Client: My starting design is a 75-residue minibinder against an archaeal restriction endonuclease. How does it sit?

Target: MRRTDPGERWGDVVADSDATAAEYRDRGWTAVAAHPGDVNPVADAARVDVLLPGSEFEEANALVGDAEIDAVRVYAAAGEGVEYRLVVAEDDDAAVAVCVPTYLGTDEFEVLRAAADAAGALTVRLRPLDDRDVVEIDVTDPAVFFDEPADA

Starting design: MRLIVEDEDGDEVAVLIELERVGDDRYRPAIYVYEPGGSPSDAGYWVRIYNPGRTLEELVEELRRAIRSWKRLRR

Co-folded model of the target and the binder:
């Protein structure tokens, strides 16, 4: 069984992604909110693959395919057995943002965390259905994606 | 730093903010949003920002965004 059910909170995370993109647009930025079909961890490569409809892939590629991503922020939530991460990649110089909601089953999340920690990096790879091209967002500090707050 | 703040609707929200200074007026934040009276380890929503960091003015907007997202998700 290779595919995780996105769980009951997925719709809310996607709506938050849409709202986040809208906030960027209100500031005069160009922003895309992705609506992934599948989200697949590839732990051996410290990577998560995010399958997008072709039109959304083309929009994301046009904005950030060759961009100088200068900030990555991650918003987190959890549901029963599912970890949600909304990844937002920005190129401030170009005033563009791509919002990528993801979901991972808890077991897969922990396996991916261990691999990313060992590699010192995590890659979020956007893929179209026909798989002719990819867009990669490098999270060069995996703690940004994985860490939870310490008890204070 | 632990804070109790009011959101745009006048509701109280608990926030833990951790800042690391990374430049003259730039800080790398970790922002955790949770129910008042709760614990940061039970936060249902949090945001971390990777370099280059944010100014204090930019951090106020990041906090507002985090609180709005948190409220949306808890409904």
């Amino acid at each position: 069984m290779r595919r995780t059910d996105p769980g009951e909170r997925w719709g809310d995370v996607v709506a938050d992604s849409d709202a986040t993109a809208a906030e960027y647009r209100d500031r005069g930025w160009t922003a895309v909110a992705a609506h992934p079909g599948d989200v697949n961890p590839v732990a051996d490569a410290a990577r998560v693959d995010v399958l997008l409809p072709g039109s959304e892939f083309e929009e994301a590629n046009a904005l950030v395919g060759d961009a100088e991503i200068d900030a990555v922020r991650v918003y987190a939530a959890a549901g029963e057995g599912v970890e949600y991460r909304l990844v937002v990649a920005e190129d401030d110089d170009a005033a563009v943002a791509v919002c990528v909601p993801t979901y991972l089953g808890t077991d897969e999340f922990e396996v991916l965390r261990a691999a990313a920690d060992a590699a010192g990096a995590l890659t979020v790879r956007l893929r179209p259905l026909d798989d002719r091209d990819v867009v990669e967002i490098d999270v060069t500090d995996p703690a940004v994606f994985f860490d939870e707050p310490a008890d204070a | 730093m632990r804070l109790i703040v009011e959101d745009e609707d006048g509701d109280e929200v608990a926030v833990l903010i951790e800042l690391e200074r990374v430049g003259d007026d730039r800080y790398r934040p970790a922002i955790y949003v949770y129910e008042p009276g709760g614990s940061p380890s039970d936060a249902g929503y949090w945001v971390r920002i990777y370099n280059p960091g944010r100014t204090l003015e930019e951090l106020v907007e990041e906090l507002r965004r985090a609180i709005r997202s948190w409220k949306r998700l808890r409904r």

Consultant: All structures and outcomes here are computed predictions, not measurements. The binder's fourth strand pairs with a target strand: Trp46, Arg48 and the adjoining Tyr50 form backbone hydrogen bonds with target Ala76, Val74 and Val72. On the binder's helix, Glu62 forms a salt bridge with target Arg73, while Arg65, Arg68 and Arg72 face target Glu23 and Asp16.

Client: Would I49V+L73F be a stronger or a weaker candidate?

Consultant: Weaker, the predictions suggest. In the parent, strand residue Ile49 rests against target Arg73, and helix residue Leu73 against target Asp12 and Val13. The variant cannot be placed reliably, so its contacts offer no explanation.

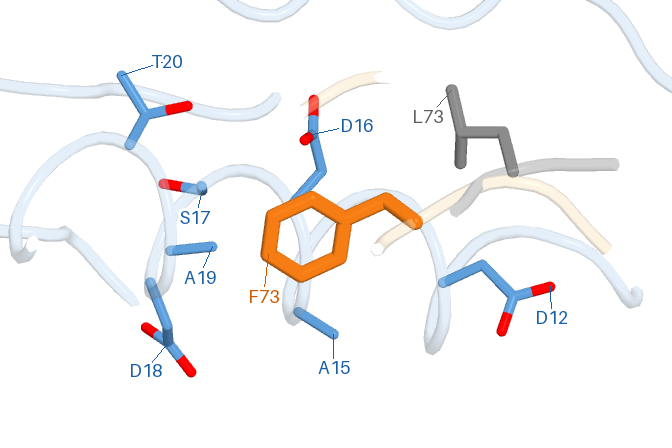
L73F overlaid on the parent's pose near target Asp12 and Asp16, with the old side chain gray, the new one orange and target residues blue. Dashes in these pictures mark polar contacts in a single prediction; the text goes by what most predictions agree on, which may be fewer bonds.

Client: Does Y45V+Y50D make it a weaker binder?

Consultant: Not weaker; predicted stronger, in fact, and it becomes the parent. Binder Val45 gives up tyrosine's hydrogen bond to target Asp16. Binder Asp50 keeps the backbone bond to target Val72 and adds a hydrogen bond to Thr140. A short polar side chain may suit that target loop, though neither edit is tested alone.

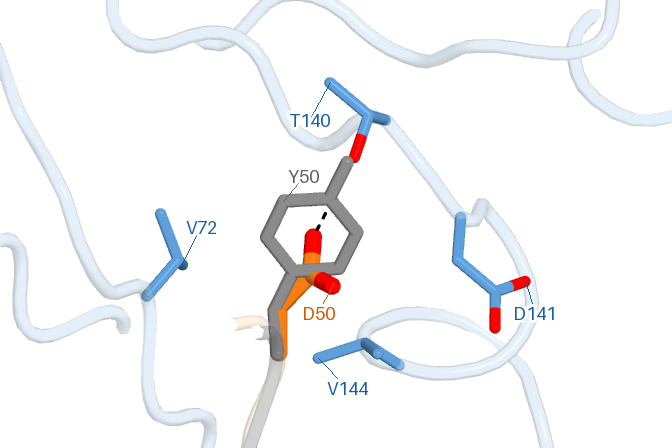
Y50D with target Val72, Thr140, Asp141 and Val144.

Client: After A43T+E62K, does binding go down?

Consultant: Yes, predicted binding goes down. Binder Lys62 replaces a salt bridge with a positive charge beside target Arg73, a plausible source of repulsion. Binder loop residue 43 also leaves target Pro149, and binder Trp46 loses its backbone pairing.

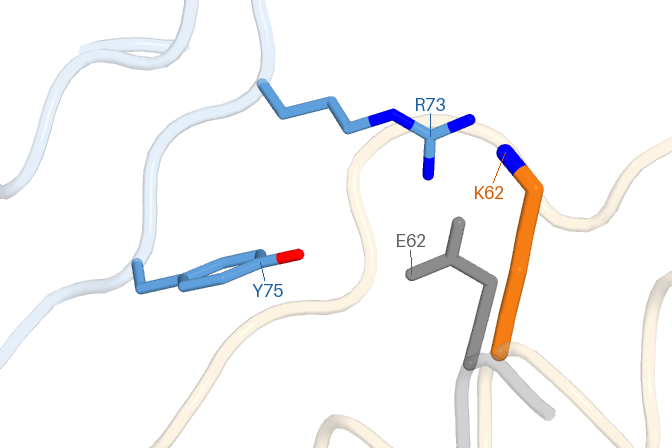
E62K with target Arg73 and Tyr75.

Client: Predict the consequence of R48V+N51S for target engagement.

Consultant: Probably weaker engagement. Binder Val48 keeps the backbone bond to target Val74 but cannot reproduce arginine's salt bridge to Asp147. In the binder's loop, Ser51 settles against target Ala71, which asparagine only grazes, while binder Pro52 loses that contact.

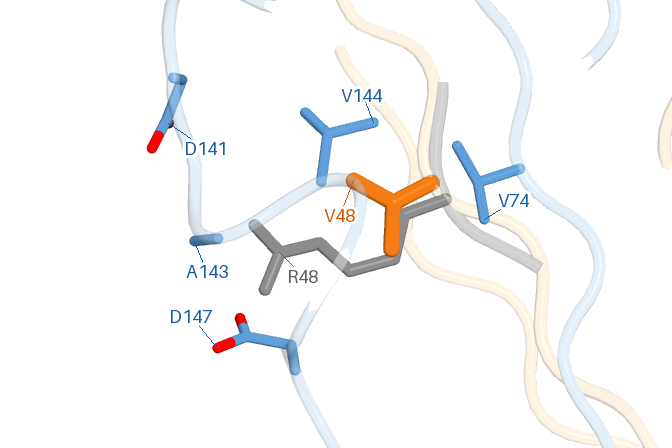
R48V with target Val74, Val144 and Asp147.

Client: Does Y32I+R54Y weaken or strengthen the association?

Consultant: It is predicted to weaken it. On the binder's third strand, Ile32 still meets target Pro149. Binder loop residue 54 trades a salt bridge with target Glu90 and a like charge near Arg73 for a hydrogen bond to that arginine. These mixed changes single out neither edit.

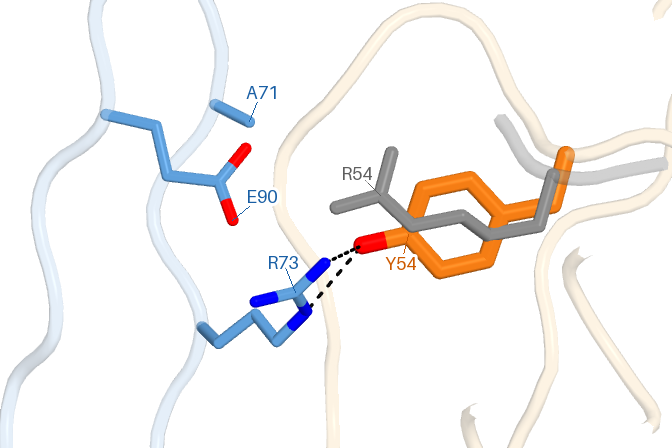
R54Y with target Ala71, Arg73 and Glu90.

Client: Is R26S+P40R a gain, a loss or neutral for binding?

Consultant: A predicted loss. Both edits lie in binder loops, and position 26 has no lasting target contact either way. Arg40 exchanges proline's contact with target Ala152 for hydrogen bonds to the backbone of Pro149 and Asp151. However, binder Ser41 lets go of target Asp151, and binder Pro52 of target Ala71, which may outweigh the new bonds.

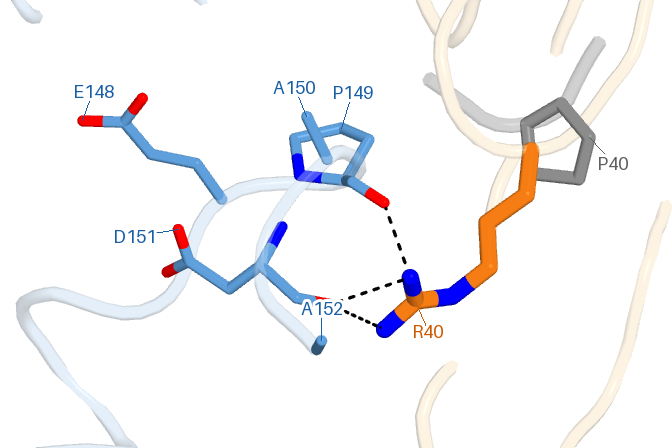
P40R with target Pro149, Asp151 and Ala152.

Client: Would A43L be a stronger or a weaker candidate?

Consultant: Weaker, as modelled. The parent's Ala43 tucks against target Pro149, whereas leucine only brushes target Arg9 and Ala78. Threonine also loses that proline contact, suggesting that this position suits a small side chain.

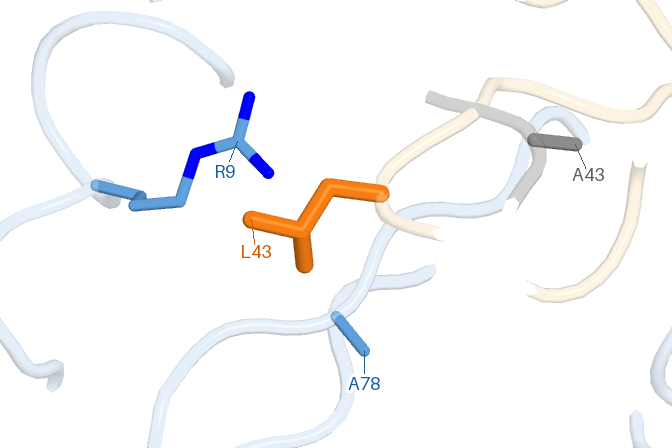
A43L near target Arg9 and Ala78, with the parent overlaid on the variant's pose.

Client: Can you tell me whether I49R makes it a weaker binder?

Consultant: Yes, a weaker binder is predicted. Binder Ile49 lies against target Arg73, while arginine only skims that area. A flexible, positive side chain is probably a poor substitute for a hydrophobic one beside another arginine.

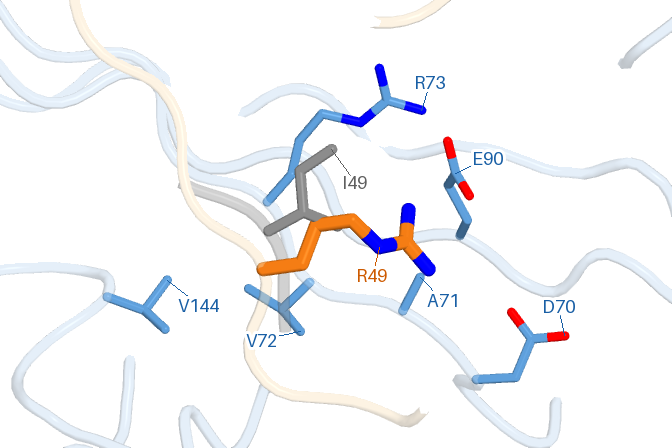
I49R with target Asp70, Val72 and Arg73.

Client: After P40Y+E62Y, does binding go down?

Consultant: Yes, predicted binding falls sharply. The edits remove the binder proline that touches target Ala152 and the glutamate that pairs with target Arg73. Losing that charge pair may matter, but there is no dependable pose to show what the tyrosines do.

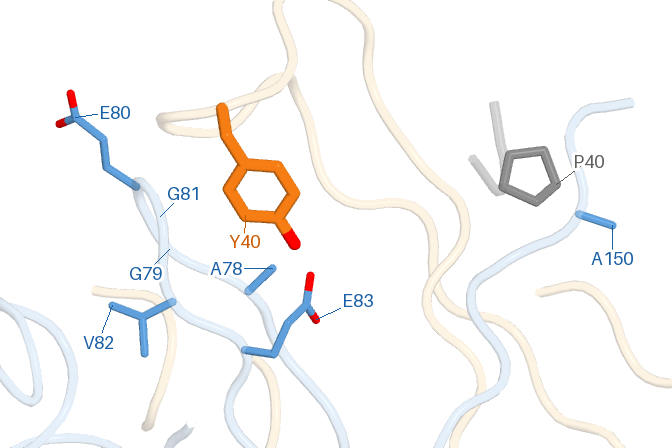
P40Y overlaid on the parent's pose near target Ala78, Glu80 and Ala150.

Client: What do you predict for engagement with S41D+R48V?

Consultant: Probably weaker engagement. Binder Asp41 loses serine's hydrogen bond to target Asp151, and binder Val48 again lacks the salt bridge to target Asp147. Both variants carrying Val48 fall behind with its backbone bond intact, hinting that the arginine side chain matters, though each has a second edit.

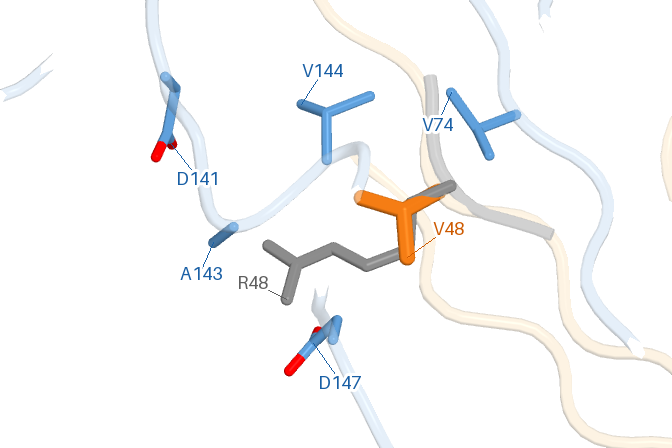
R48V with target Val74, Asp141 and Asp147.

Client: Does R2F+E62M weaken or strengthen the association?

Consultant: It greatly weakens the modelled association, and no trustworthy pose emerges. The parent's Arg2, on the first strand, hardly reaches target Ala152, whereas its Glu62 pairs with target Arg73. That makes the uncharged methionine the likelier cause, without proving it.

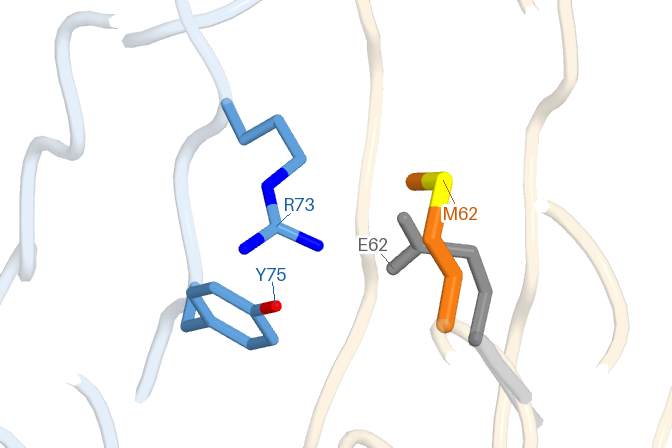
E62M with target Arg73 and Tyr75.

Client: Label W46E as gain, loss or neutral.

Consultant: A predicted loss. Binder Trp46 spreads across target Ala76, Ala77, Glu148 and Pro149 and hydrogen-bonds to the backbone of Asp147. Glutamate keeps the strand pairing but, of these, holds only Ala76 and Pro149. It probably offers too little surface, and brings negative charge to an acidic stretch.

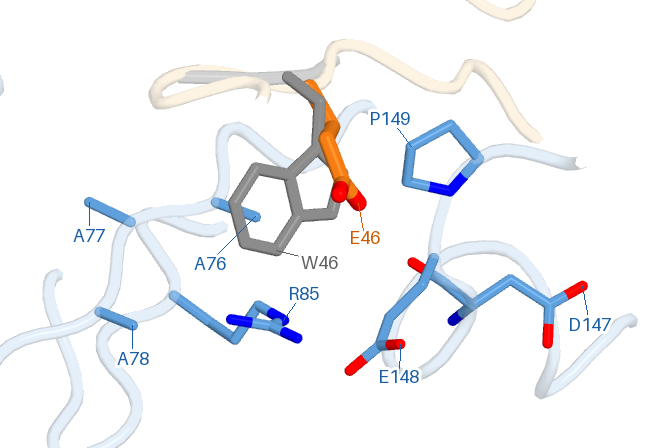
W46E with target Ala76, Asp147, Glu148 and Pro149.

Client: Would G44L+I49F be a stronger or a weaker candidate?

Consultant: Stronger, by prediction, and it becomes the parent. Binder Leu44 adds a backbone hydrogen bond with target Ala78, extending the strand pairing, perhaps because leucine holds a strand shape better than glycine. Binder Phe49 keeps the contact with target Arg73, where a ring could lie against the charged group. Binder Arg28 also gains packing against target Asp141. The credit belongs to the pair.

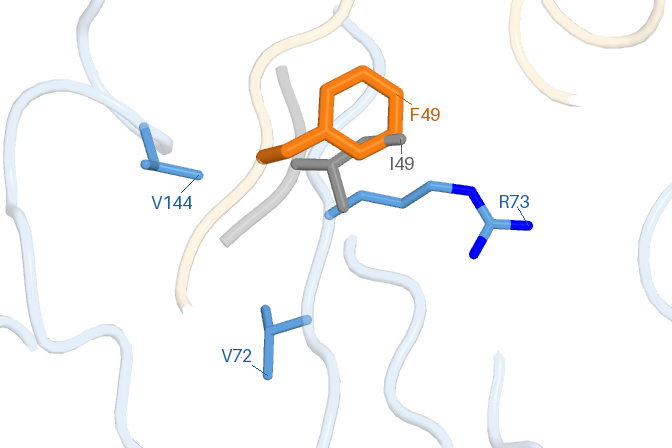
I49F with target Val72, Arg73 and Val144.

Client: Does L44H+F49D make this parent a weaker binder?

Consultant: Yes, far weaker in the prediction. Binder His44 hydrogen-bonds to target Arg9 but loses the backbone bond with Ala78. Binder Asp49 forms a salt bridge with target Arg73, while binder Arg28 loses its bridge to target Asp141. The new polar contacts apparently cannot replace the lost pairing and packing.

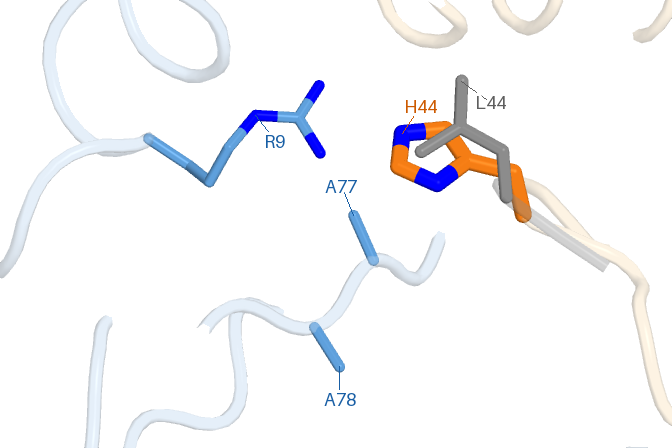
L44H with target Arg9, Ala77 and Ala78.

Client: After L44M+S69Q, does binding go down?

Consultant: Yes, computed binding drops steeply. On the binder's helix, Gln69 keeps serine's hydrogen bond to target Asp16 and adds packing. Binder Met44, though hydrophobic, loses the backbone bond with target Ala78. Shorter strand pairing may be responsible, but the glutamine cannot be cleared.

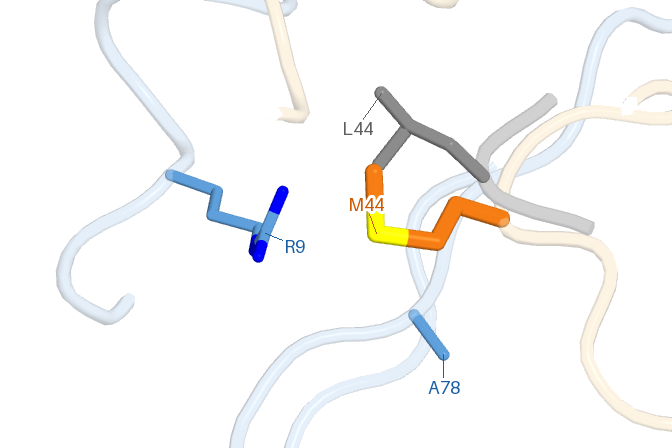
L44M with target Arg9 and Ala78.

Client: Predict the consequence of V47F+R72N.

Consultant: Probably much weaker engagement. Binder Val47 nestles against target Arg73, Val74 and Tyr75; phenylalanine only grazes Val74, and the pairing at Ala78 opens, as if the ring does not fit. Binder Asn72 keeps just a hydrogen bond to target Asp16, where arginine forms salt bridges with both Asp16 and Glu23. Either edit could be costly.

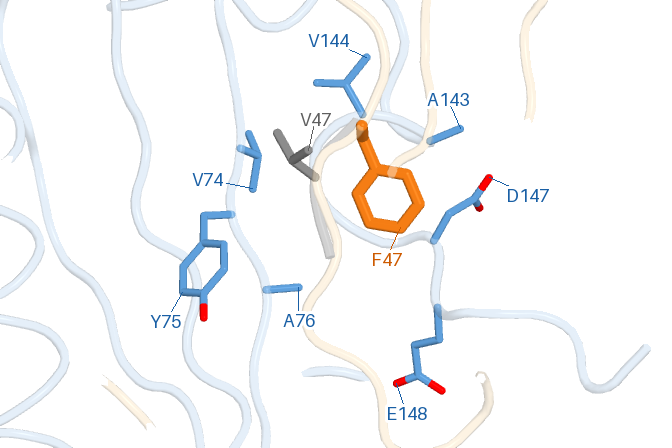
V47F with target Val74, Tyr75 and Ala76.

Client: Does R65K weaken or strengthen the association?

Consultant: It is expected to weaken it. Binder Lys65 rests on target Tyr75 and avoids arginine's close approach to target Arg73, so the local contacts do not explain the result. Farther away, binder Arg28 loses its salt bridge with target Asp141, which may contribute.

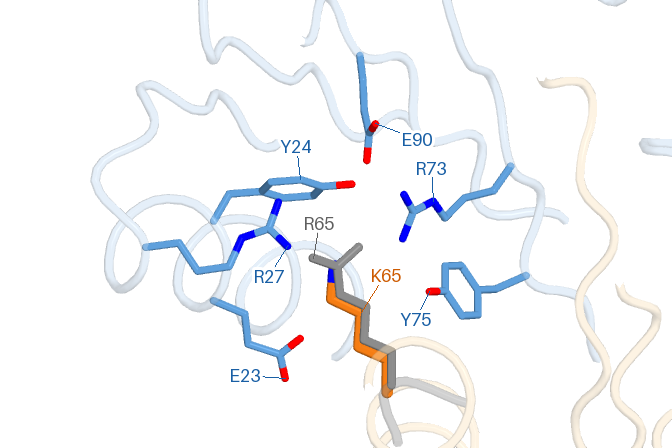
R65K with target Glu23, Arg73 and Tyr75.

Client: Is R54I a gain, a loss or neutral?

Consultant: A predicted gain, and it becomes the parent. Binder Arg54 holds a positive charge near target Arg73, whereas isoleucine makes only glancing contact. Relief of repulsion is a plausible reason. Tyrosine removes that charge too, but its bulk or the accompanying Y32I may mask any benefit.

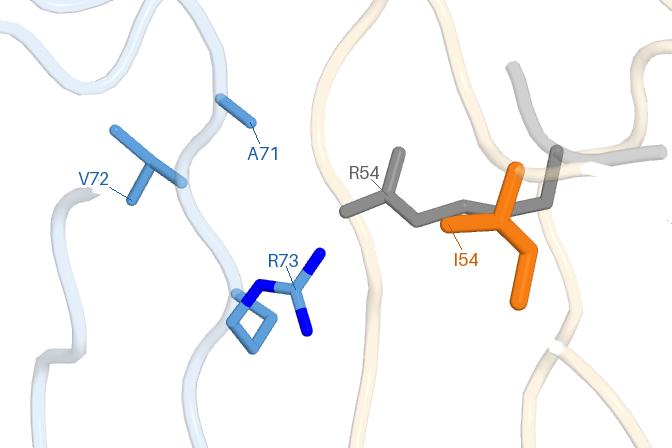
R54I with target Ala71, Val72 and Arg73.

Client: Would S41D be a stronger or a weaker candidate?

Consultant: Neither; it is predicted to be about equivalent, so the parent stays. Here binder Ser41 touches target Ala150 and Asp151 without its earlier hydrogen bond, and aspartate just skims Pro149 and Ala150. This loop contact seems to contribute little in this parent.

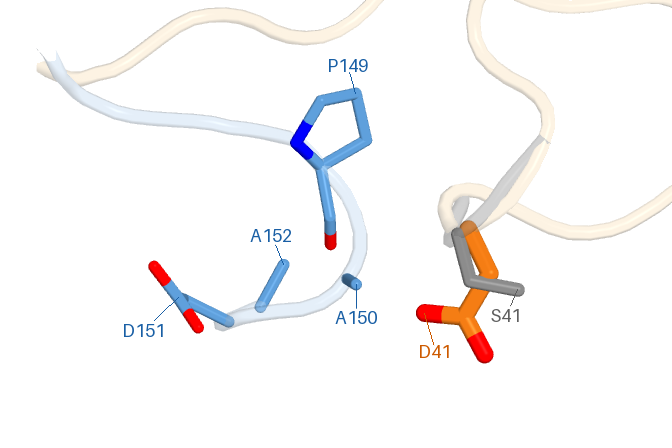
S41D with target Pro149, Ala150 and Asp151.

Client: Which design is best overall?

Consultant: The one carrying G44L+Y45V+I49F+Y50D+R54I. It is predicted to be far better than the start, with a confidently modelled interface.

Final design: MRLIVEDEDGDEVAVLIELERVGDDRYRPAIYVYEPGGSPSDALVWVRFDNPGITLEELVEELRRAIRSWKRLRR

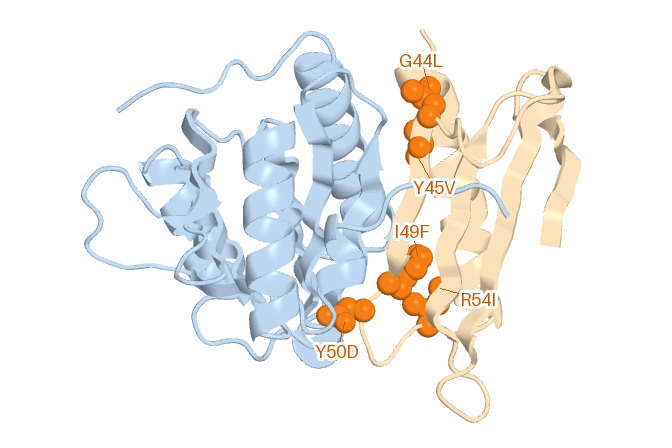
The final complex, with the target pale blue, the binder pale orange and side chains that differ from the start as orange spheres.

Client: What does this target want from a binder?

Consultant: The predictions favor extended backbone pairing, with binder positions 44, 46, 48 and 50 bonded to target Ala78, Ala76, Val74 and Val72. Along that binder stretch, they favor leucine at 44, a broad tryptophan at 46, a compact valine at 47, arginine at 48 for target Asp147, a hydrophobic group such as phenylalanine at 49 against target Arg73, and aspartate at 50 beside target Thr140. Several of these preferences rest on paired edits.

Around the strand, they favor complementary charges: binder Glu62 with target Arg73, binder Arg28 with target Asp141, and binder Arg65, Arg68 and Arg72 along target Glu23 and Asp16.

On the binder, they argue against positive charge at 49, 54 or 62, bulk at 43 or 47, glutamate at 46, and even the conservative lysine at 65. They also disfavor variants that gain a hydrogen bond or salt bridge at the expense of strand pairing and packing.